The starting design, an antibody Fv, had no reliable predicted position on its target, a bacterial helix-turn-helix domain protein. All structures and binding outcomes here were computed, not measured. Numbering runs sequentially along each chain.

Target: MIQLDIVFGAPVRYIQSMAEEIKRLFTVNEACTYLSISRMSLYRMMERKEIAPVKIGNRTLFDKRDLDEFIEKAKK

Starting design: VH: QVQLVESGAEVKKPGSSVKVSCKASGGTFSTPYISWVRQAPGRGLEWMGRFDAEDDSTNYAQNFPGRVTITADKSTSTVYMELRSLTSDDTAVYYCARDPPPGVLDVWGQGTMVTVSS VL: AIRMTQSPSTLSASVGDRVTITCRASQTINRDLAWYQQKPGKAPKLLIYDASKLQSGVPSRFSGSGSGTEFTLTISSLQPDDFATYYCQQEDSSGLITFGQGTRLEIK

This is the structural model for those sequences.
């Protein structure tokens, strides 16, 4: 639903989207939710090198850009 | 080589709480997840929840609303499960289990018997 | 939550028999399924994960198959050590784990 309140000639929805913090790194749990897959499936994808994790210390994270690219490949 | 050792058996009164410990030996929290599973006498397995050692998050089964808290002490490689507002239906063996990639329960503790009776 | 239904609930068999246990999910879970063996007084033991992959140290007479909603555990030639209760298990995309109700395999 598009919000009709206008600020400086731009729709409020557009302005809110531009002001929202962009989340780059997803935890395993967040990536599973984002892709609608199990942890088992996500680790299977990593094992097959279908997605590469971002390791920071001992943490296993995922770049949103890589998740989005996986989704785009799955459409084709 | 990794072993999970649980705390000893407990006898509790209805309405009280129990806190079971699960200590990893032969390793550390290098495995990111520990799950808790219980089994009433003669009954099947029931998953209660999971602790994620990477970000300290938890995930709880829906059939224990507000009754379960899972915590950890990383300095001692120990995870705790607290079950509150006990009834006789909570009499069971409580297992902790390692939950590594690929996301299955591959190492189990010996189980902790919790008996709830008047 | 996804419900897991095992059949049969109890199975009687003789040493040497081929045994099949079925697990049915209430909705599609692809290959996100594990099988466990449990003997009385003992913790469960992981046998099979990813529907068909054998855990290290599990005898090759155990096998798993299936995808989607129907899965099977097969023991090709039953041994005395195989009399136990067997559980299937899945984890959904929300991270919730559920087990089947169990199948007790008895000596005939």
């Amino acid at each position: 639903m598009i919000q009709l309140d206008i600020v400086f000639g731009a729709p409020v929805r557009y302005i809110q989207s531009m002001a929202e913090e962009i989340k780059r790194l997803f935890t395993v749990n967040e990536a599973c939710t984002y892709l609608s897959i199990s942890r088992m499936s996500l680790y299977r994808m990593m094992e097959r090198k279908e997605i590469a994790p971002v390791k920071i210390g001992n943490r296993t994270l995922f770049d949103k850009r890589d998740l989005d690219e996986f989704i785009e490949k799955a459409k084709k | 080589q990794v072993q999970l050792v649980e705390s000893g058996a407990e006898v509790k009164k209805p309405g009280s709480s129990v806190k079971v410990s699960c200590k990893a030996s032969g390793g550390t929290f290098s495995t990111p997840y520990i799950s808790w599973v219980r089994q009433a006498p003669g009954r099947g397995l029931e998953w209660m929840g999971r602790f994620d050692a990477e970000d300290d998050s938890t995930n709880y089964a829906q059939n224990f609303p507000g009754r379960v808290t899972i915590t950890a002490d990383k300095s001692t490689s120990t995870v705790y499960m607290e079950l509150r507002s006990l009834t006789s239906d909570d009499t069971a063996v409580y297992y902790c289990a390692r939950d590594p990639p690929p996301g299955v329960l591959d190492v189990w503790g010996q189980g902790t018997m919790v008996t709830v009776s008047s | 939550a996804i419900r897991m239904t095992q059949s049969p609930s109890t199975l009687s068999a003789s040493v040497g028999d081929r045994v099949t246990i079925t697990c049915r999910a209430s909705q599609t879970i692809n290959r996100d399924l594990a099988w466990y063996q449990q003997k009385p007084g003992k913790a469960p033991k992981l046998l099979i994960y990813d529907a068909s992959k054998l855990q290290s140290g599990v005898p090759s007479r155990f096998s798993g198959s299936g995808s989607g909603t129907e899965f099977t555990l097969t023991i090709s030639s039953l041994q005395p050590d195989d009399f136990a209760t067997y559980y299937c298990q899945q984890e959904d995309s929300s991270g919730l784990i559920t087990f089947g109700q169990g199948t007790r395999l008895e000596i005939k």

The first candidate changed heavy Arg50 to Trp and Glu54 to Arg in CDR-H2, and Pro101 to Val in CDR-H3. It was predicted to bind more weakly than the start, which remained the baseline. Neither docked convincingly, so contacts offered no explanation.

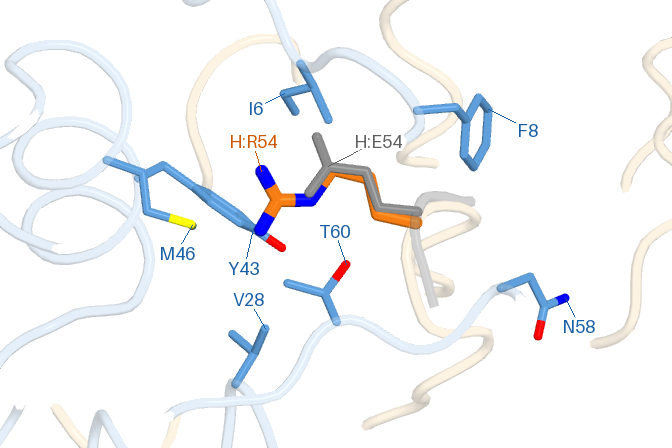
Heavy Glu54 to Arg near target Tyr43, Asn58 and Thr60, with the old binder laid onto the new pose (old side chain gray, new orange, target blue). Throughout, dashed lines are the polar contacts of just the one model drawn; the discussion ignores those that don't recur across predictions.

With light Asp92 changed to Glu in CDR-L3, modelled binding was about the same. The longer acid left the pose unresolved and was not kept.

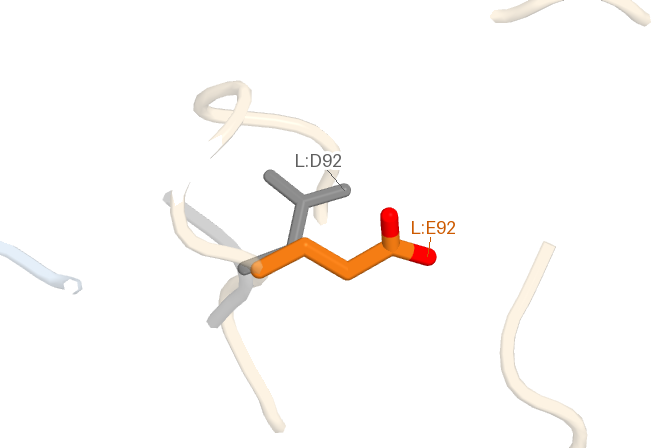
Light Asp92 to Glu, with no target residue close enough to draw.

Changing heavy Gly103 to Pro in CDR-H3 improved predicted binding and set a new baseline. A credible pose appeared, with the proline against Arg39, Met40 and Tyr43 on a target helix. Its ring probably stiffened the loop while supplying nonpolar surface that glycine lacks.

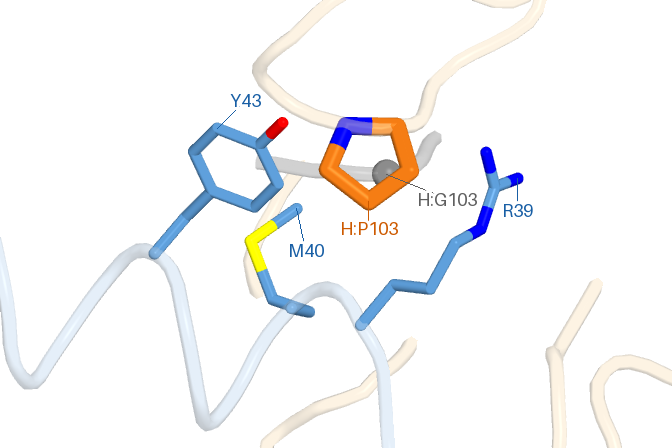
Heavy Gly103 to Pro beside target Arg39, Met40 and Tyr43.

Heavy Asp99 to Glu, also in CDR-H3, made no real difference to computed binding. Either acid formed a salt bridge with target Arg39, although CDR-H2 lost contacts with target Thr27 and Asn29. The aspartate stayed.

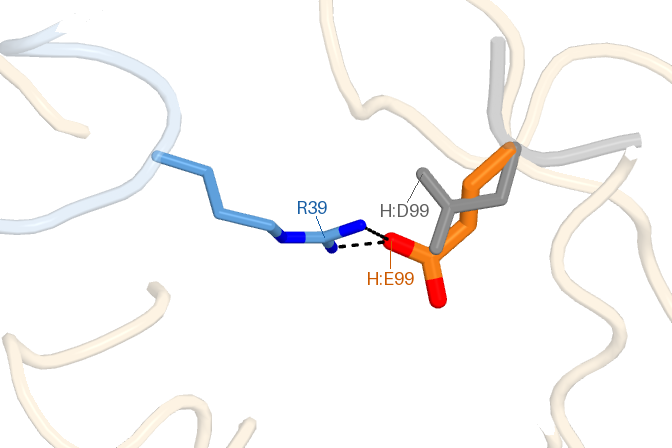
Heavy Asp99 to Glu beside target Arg39.

Together, heavy Glu54 to Tyr, heavy Asp99 to Trp and light Asp50 to Tyr (CDR-L2) weakened the predicted interaction and were dropped. Glu54 had made a backbone hydrogen bond to target Arg59, Asp99 had paired with target Arg39, and Asp50 had met target Met40 and Arg44. The pose became uncertain, perhaps because aromatics could not replace the salt bridges.

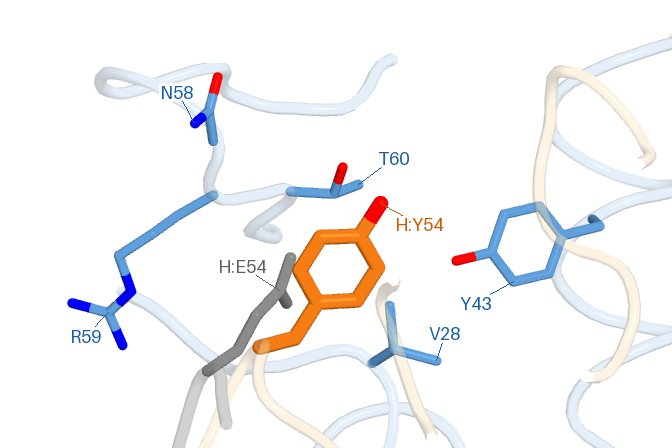
Heavy Glu54 to Tyr, laid onto the earlier pose near target Asn58, Arg59 and Thr60.

After heavy Glu54 to Gln, heavy Ser57 to Glu (CDR-H2) and light Ser93 to Tyr (CDR-L3), predicted binding improved, and all were carried forward. Gln54 traded the bond to target Arg59 for one to the backbone of Asn58. Glu57 kept serine's hydrogen bond to target Asn29 and also reached Thr27, despite the like charge of nearby Glu30. Tyr93 covered target Ser36 as well as Ile37, and heavy Asp55 gained a salt bridge with target Arg59. No single change could be credited.

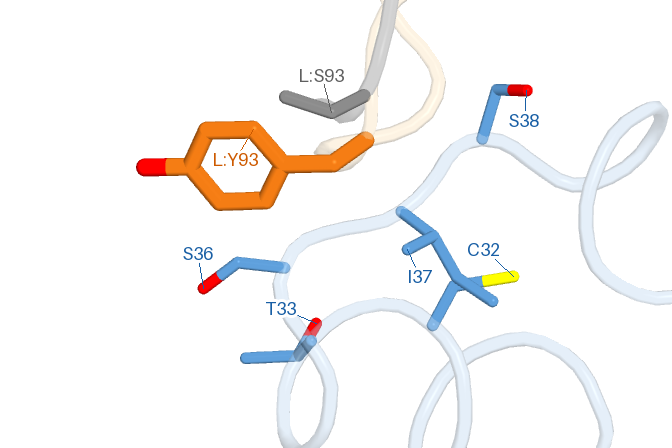
Light Ser93 to Tyr beside target Ser36 and Ile37.

The next candidate changed heavy Pro101 to Lys and was predicted to bind more weakly than the baseline, so it was set aside. Lysine still lay against target Tyr43 but brought positive charge near target Lys55, a possible cost in this background.

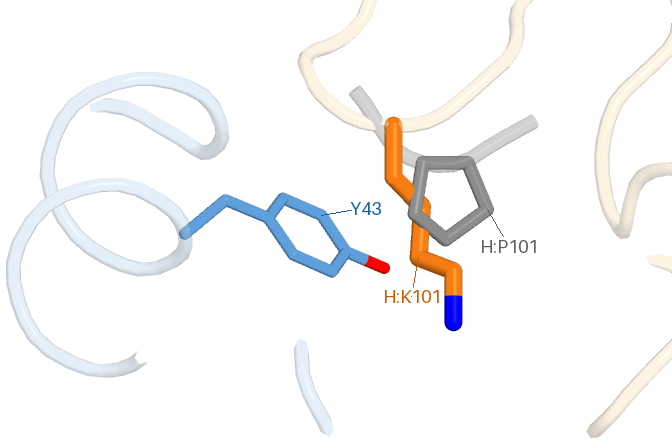
Heavy Pro101 to Lys beside target Tyr43.

With heavy Arg50 changed to Phe and light Tyr93 to Gly, modelled binding was far worse, and neither was kept. Arg50 had lain against the like-charged target Arg39, and Tyr93 against the Ser36–Ile37 loop. No dependable pose remained, which could have reflected either the missing tyrosine ring or a poorly fitting phenylalanine.

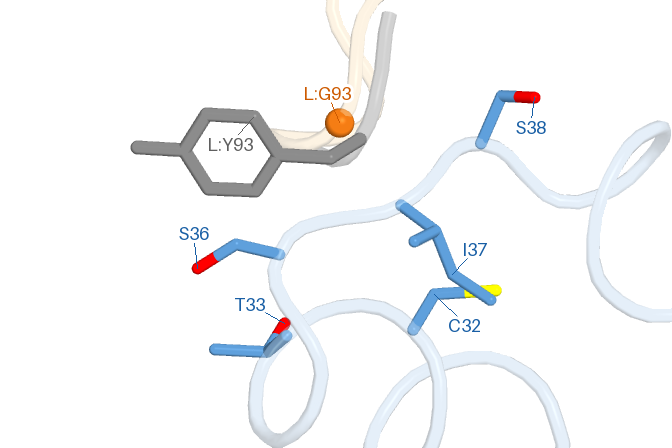
Light Tyr93 to Gly near target Ser36 and Ile37.

Changing heavy Pro32 to Tyr (CDR-H1), Arg50 to Thr and Asp52 to Gln (CDR-H2) improved predicted binding, giving a new baseline. Tyr32 and Thr50 made no stable target contact, and Gln52 only grazed target Asn29. Heavy Tyr33 gained packing and a hydrogen bond with Asn29, while heavy Asn59 lost its bond there. Removing the positive charge beside target Arg39 may have helped, though this was not tested alone.

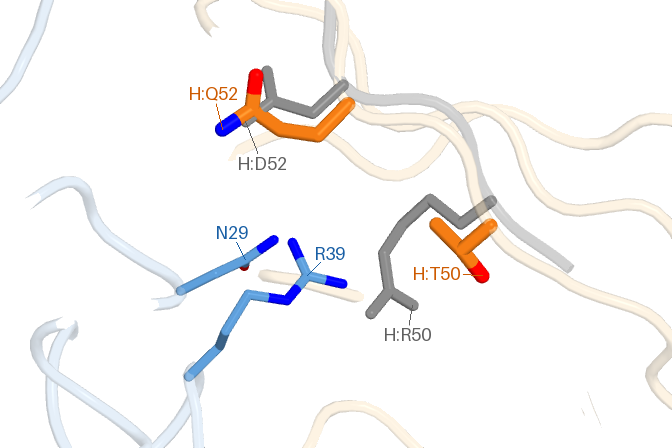
Heavy Arg50 to Thr and Asp52 to Gln near target Asn29 and Arg39.

Heavy Asp99 to Glu, heavy Pro102 to Lys (CDR-H3) and light Asp32 to Glu (CDR-L1) gave a much worse predicted binder, which was discarded. Pro102 had rested on target Met40, and Asp32 had engaged target Ser38, Met40 and Arg44. The model no longer settled on a pose. Since Glu99 had been tolerated earlier, the other changes were likelier causes.

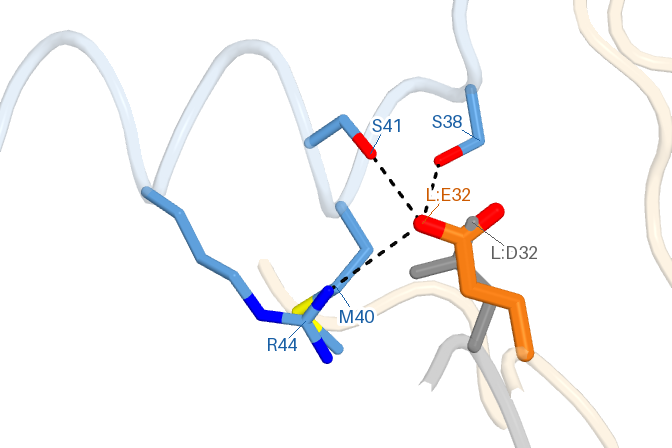
Light Asp32 to Glu near target Ser38, Met40 and Arg44.

Heavy Gln54 to Trp, Asp55 to Tyr and Pro101 to Met made the computed interaction far weaker, and the baseline stood. Met101 preserved packing on target Tyr43. Trp54 stayed against target Arg59 but lost glutamine's contacts with Thr60. Tyr55 spread across target Thr27, Arg59 and Leu61 and bonded to the Thr60 backbone, but gave up the Arg59 salt bridge. Extra packing apparently did not make up for the losses.

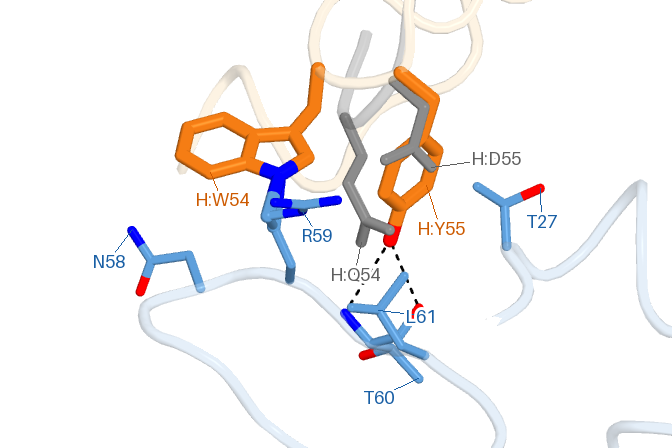
Heavy Gln54 to Trp and Asp55 to Tyr near target Thr27, Arg59, Thr60 and Leu61.

After heavy Ser30 to Tyr (CDR-H1), heavy Asp99 to Lys and light Asp32 to Ser, predicted binding fell sharply, and none was kept. Ser30 had only brushed target Asn58, but the aspartates had paired with target Arg39 and Arg44. Removing those acids, and reversing one charge, plausibly explained why docking became unreliable.

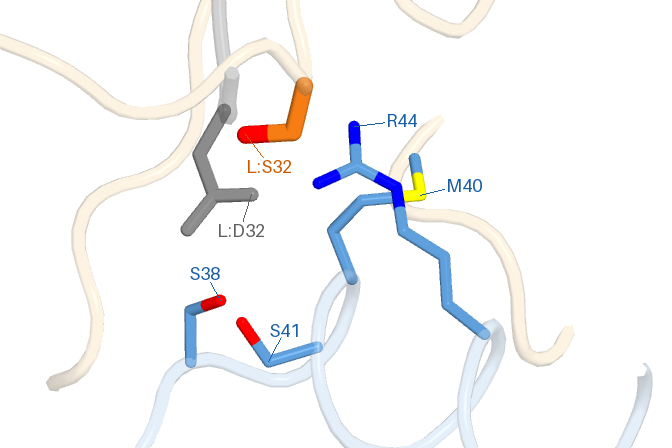
Light Asp32 to Ser near target Ser38, Met40 and Arg44.

Heavy Pro101 to Lys was evaluated again on the newer baseline, and was predicted to bind about as strongly. Lysine lost proline's packing on target Tyr43 and sat near target Lys55, while light framework Tyr49 gained contact with target Met40. The proline stayed.

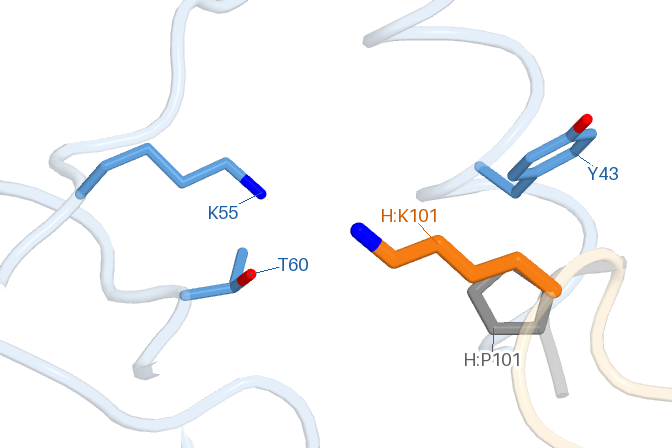
Heavy Pro101 to Lys near target Tyr43 and Lys55.

With heavy Pro100 changed to Glu and Pro101 to Lys, modelled binding was better, and this candidate became the baseline. Neither residue at 100 made lasting target contact. Lys101 lay on target Tyr43, still near Lys55, and heavy Glu57 gained packing on target Asn29. Because Lys101 alone had been neutral, Glu100 probably helped indirectly, perhaps by balancing charge or reshaping the loop.

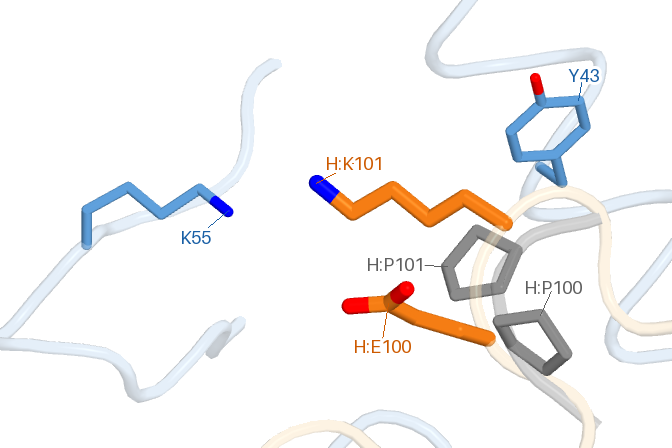
Heavy Pro100 to Glu and Pro101 to Lys near target Tyr43 and Lys55.

Changing heavy Ser30 to Ala and Pro102 to Ala impaired predicted binding, so both were dropped. Position 30 skimmed target Asn58 either way. Ala102 lost proline's contact with target Tyr43, and heavy Lys101 also left that ring, suggesting that the proline had supported the loop.

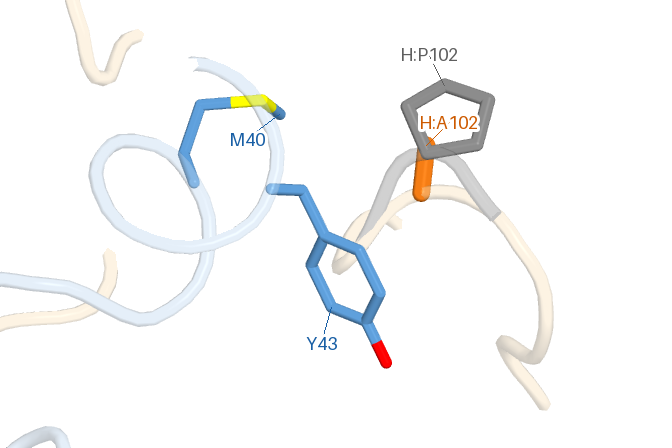
Heavy Pro102 to Ala near target Met40 and Tyr43.

Heavy Asp99 to Thr gave a far worse predicted binder and was not kept. Threonine could not form the salt bridge with target Arg39, and the pose became indeterminate. Given the earlier tolerance of glutamate, negative charge seemed to be what this position needed.

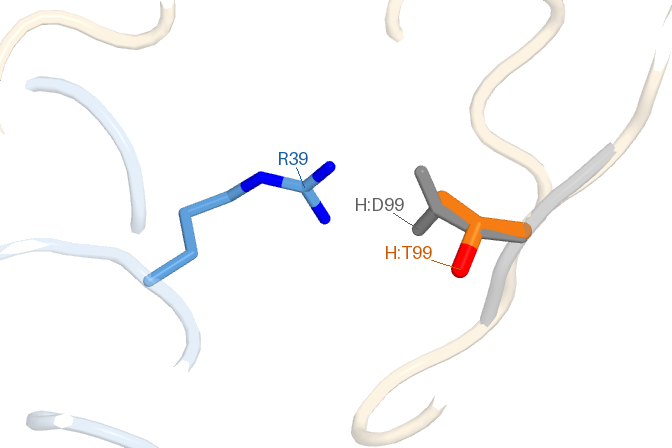
Heavy Asp99 to Thr, laid onto the earlier pose beside target Arg39.

Heavy Asp55 to Asn, heavy Lys101 to Met and light Asp32 to Ser left the computed interaction much weaker, and the baseline stood. Met101 still touched target Tyr43. Asn55 lost the salt bridge with target Arg59 and most contact with Thr27, while Ser32 kept the hydrogen bond to target Ser38 but lost Met40 and Arg44. New hydrogen bonds to target Asn58 and Ser41 apparently could not offset the missing salt bridges and loosened contacts elsewhere.

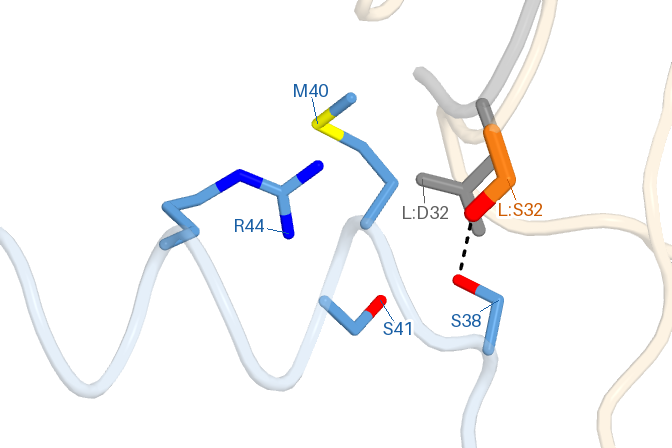
Light Asp32 to Ser near target Ser38, Met40 and Arg44.

The best design was the candidate that added heavy Glu100 and Lys101. It also carried heavy Tyr32, Thr50, Gln52, Gln54, Glu57 and Pro103, and light Tyr93. It was predicted to bind far better than the start, with moderate confidence in its interface.

Final design: VH: QVQLVESGAEVKKPGSSVKVSCKASGGTFSTYYISWVRQAPGRGLEWMGTFQAQDDETNYAQNFPGRVTITADKSTSTVYMELRSLTSDDTAVYYCARDEKPPVLDVWGQGTMVTVSS VL: AIRMTQSPSTLSASVGDRVTITCRASQTINRDLAWYQQKPGKAPKLLIYDASKLQSGVPSRFSGSGSGTEFTLTISSLQPDDFATYYCQQEDYSGLITFGQGTRLEIK

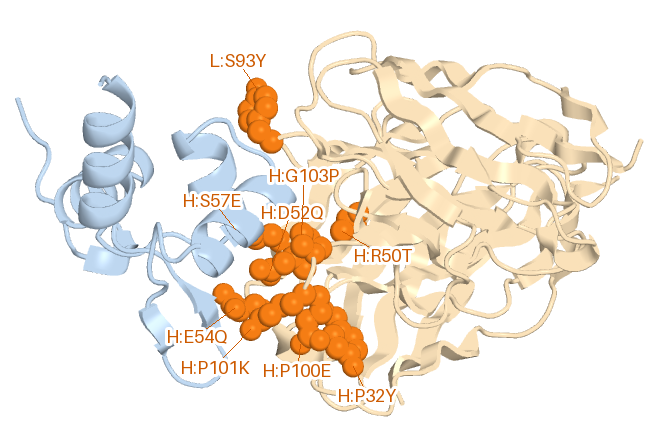
The final complex, with the target pale blue, the binder pale orange and side chains that differ from the start as orange spheres.

Overall, the predictions favored acids facing the target's arginines: heavy Asp99 and light Glu91 at Arg39, light Asp32 and Asp50 at Arg44, and heavy Asp55 at Arg59. They also favored compact nonpolar packing from heavy Pro102 and Pro103 on the target's Met40–Tyr43 patch. Around this core, light Tyr93 covered target Ser36 and Ile37, while heavy Tyr33, Gln54 and Glu57 supplied hydrogen bonds across target Thr27, Asn29 and Thr60.

The predictions argued against neutralizing or reversing the salt-bridging acids, most clearly heavy Asp99. Candidates that shrank heavy Pro102 or light Tyr93, or put aromatics at heavy 50, 54 or 55, also fared worse, though always with other changes present.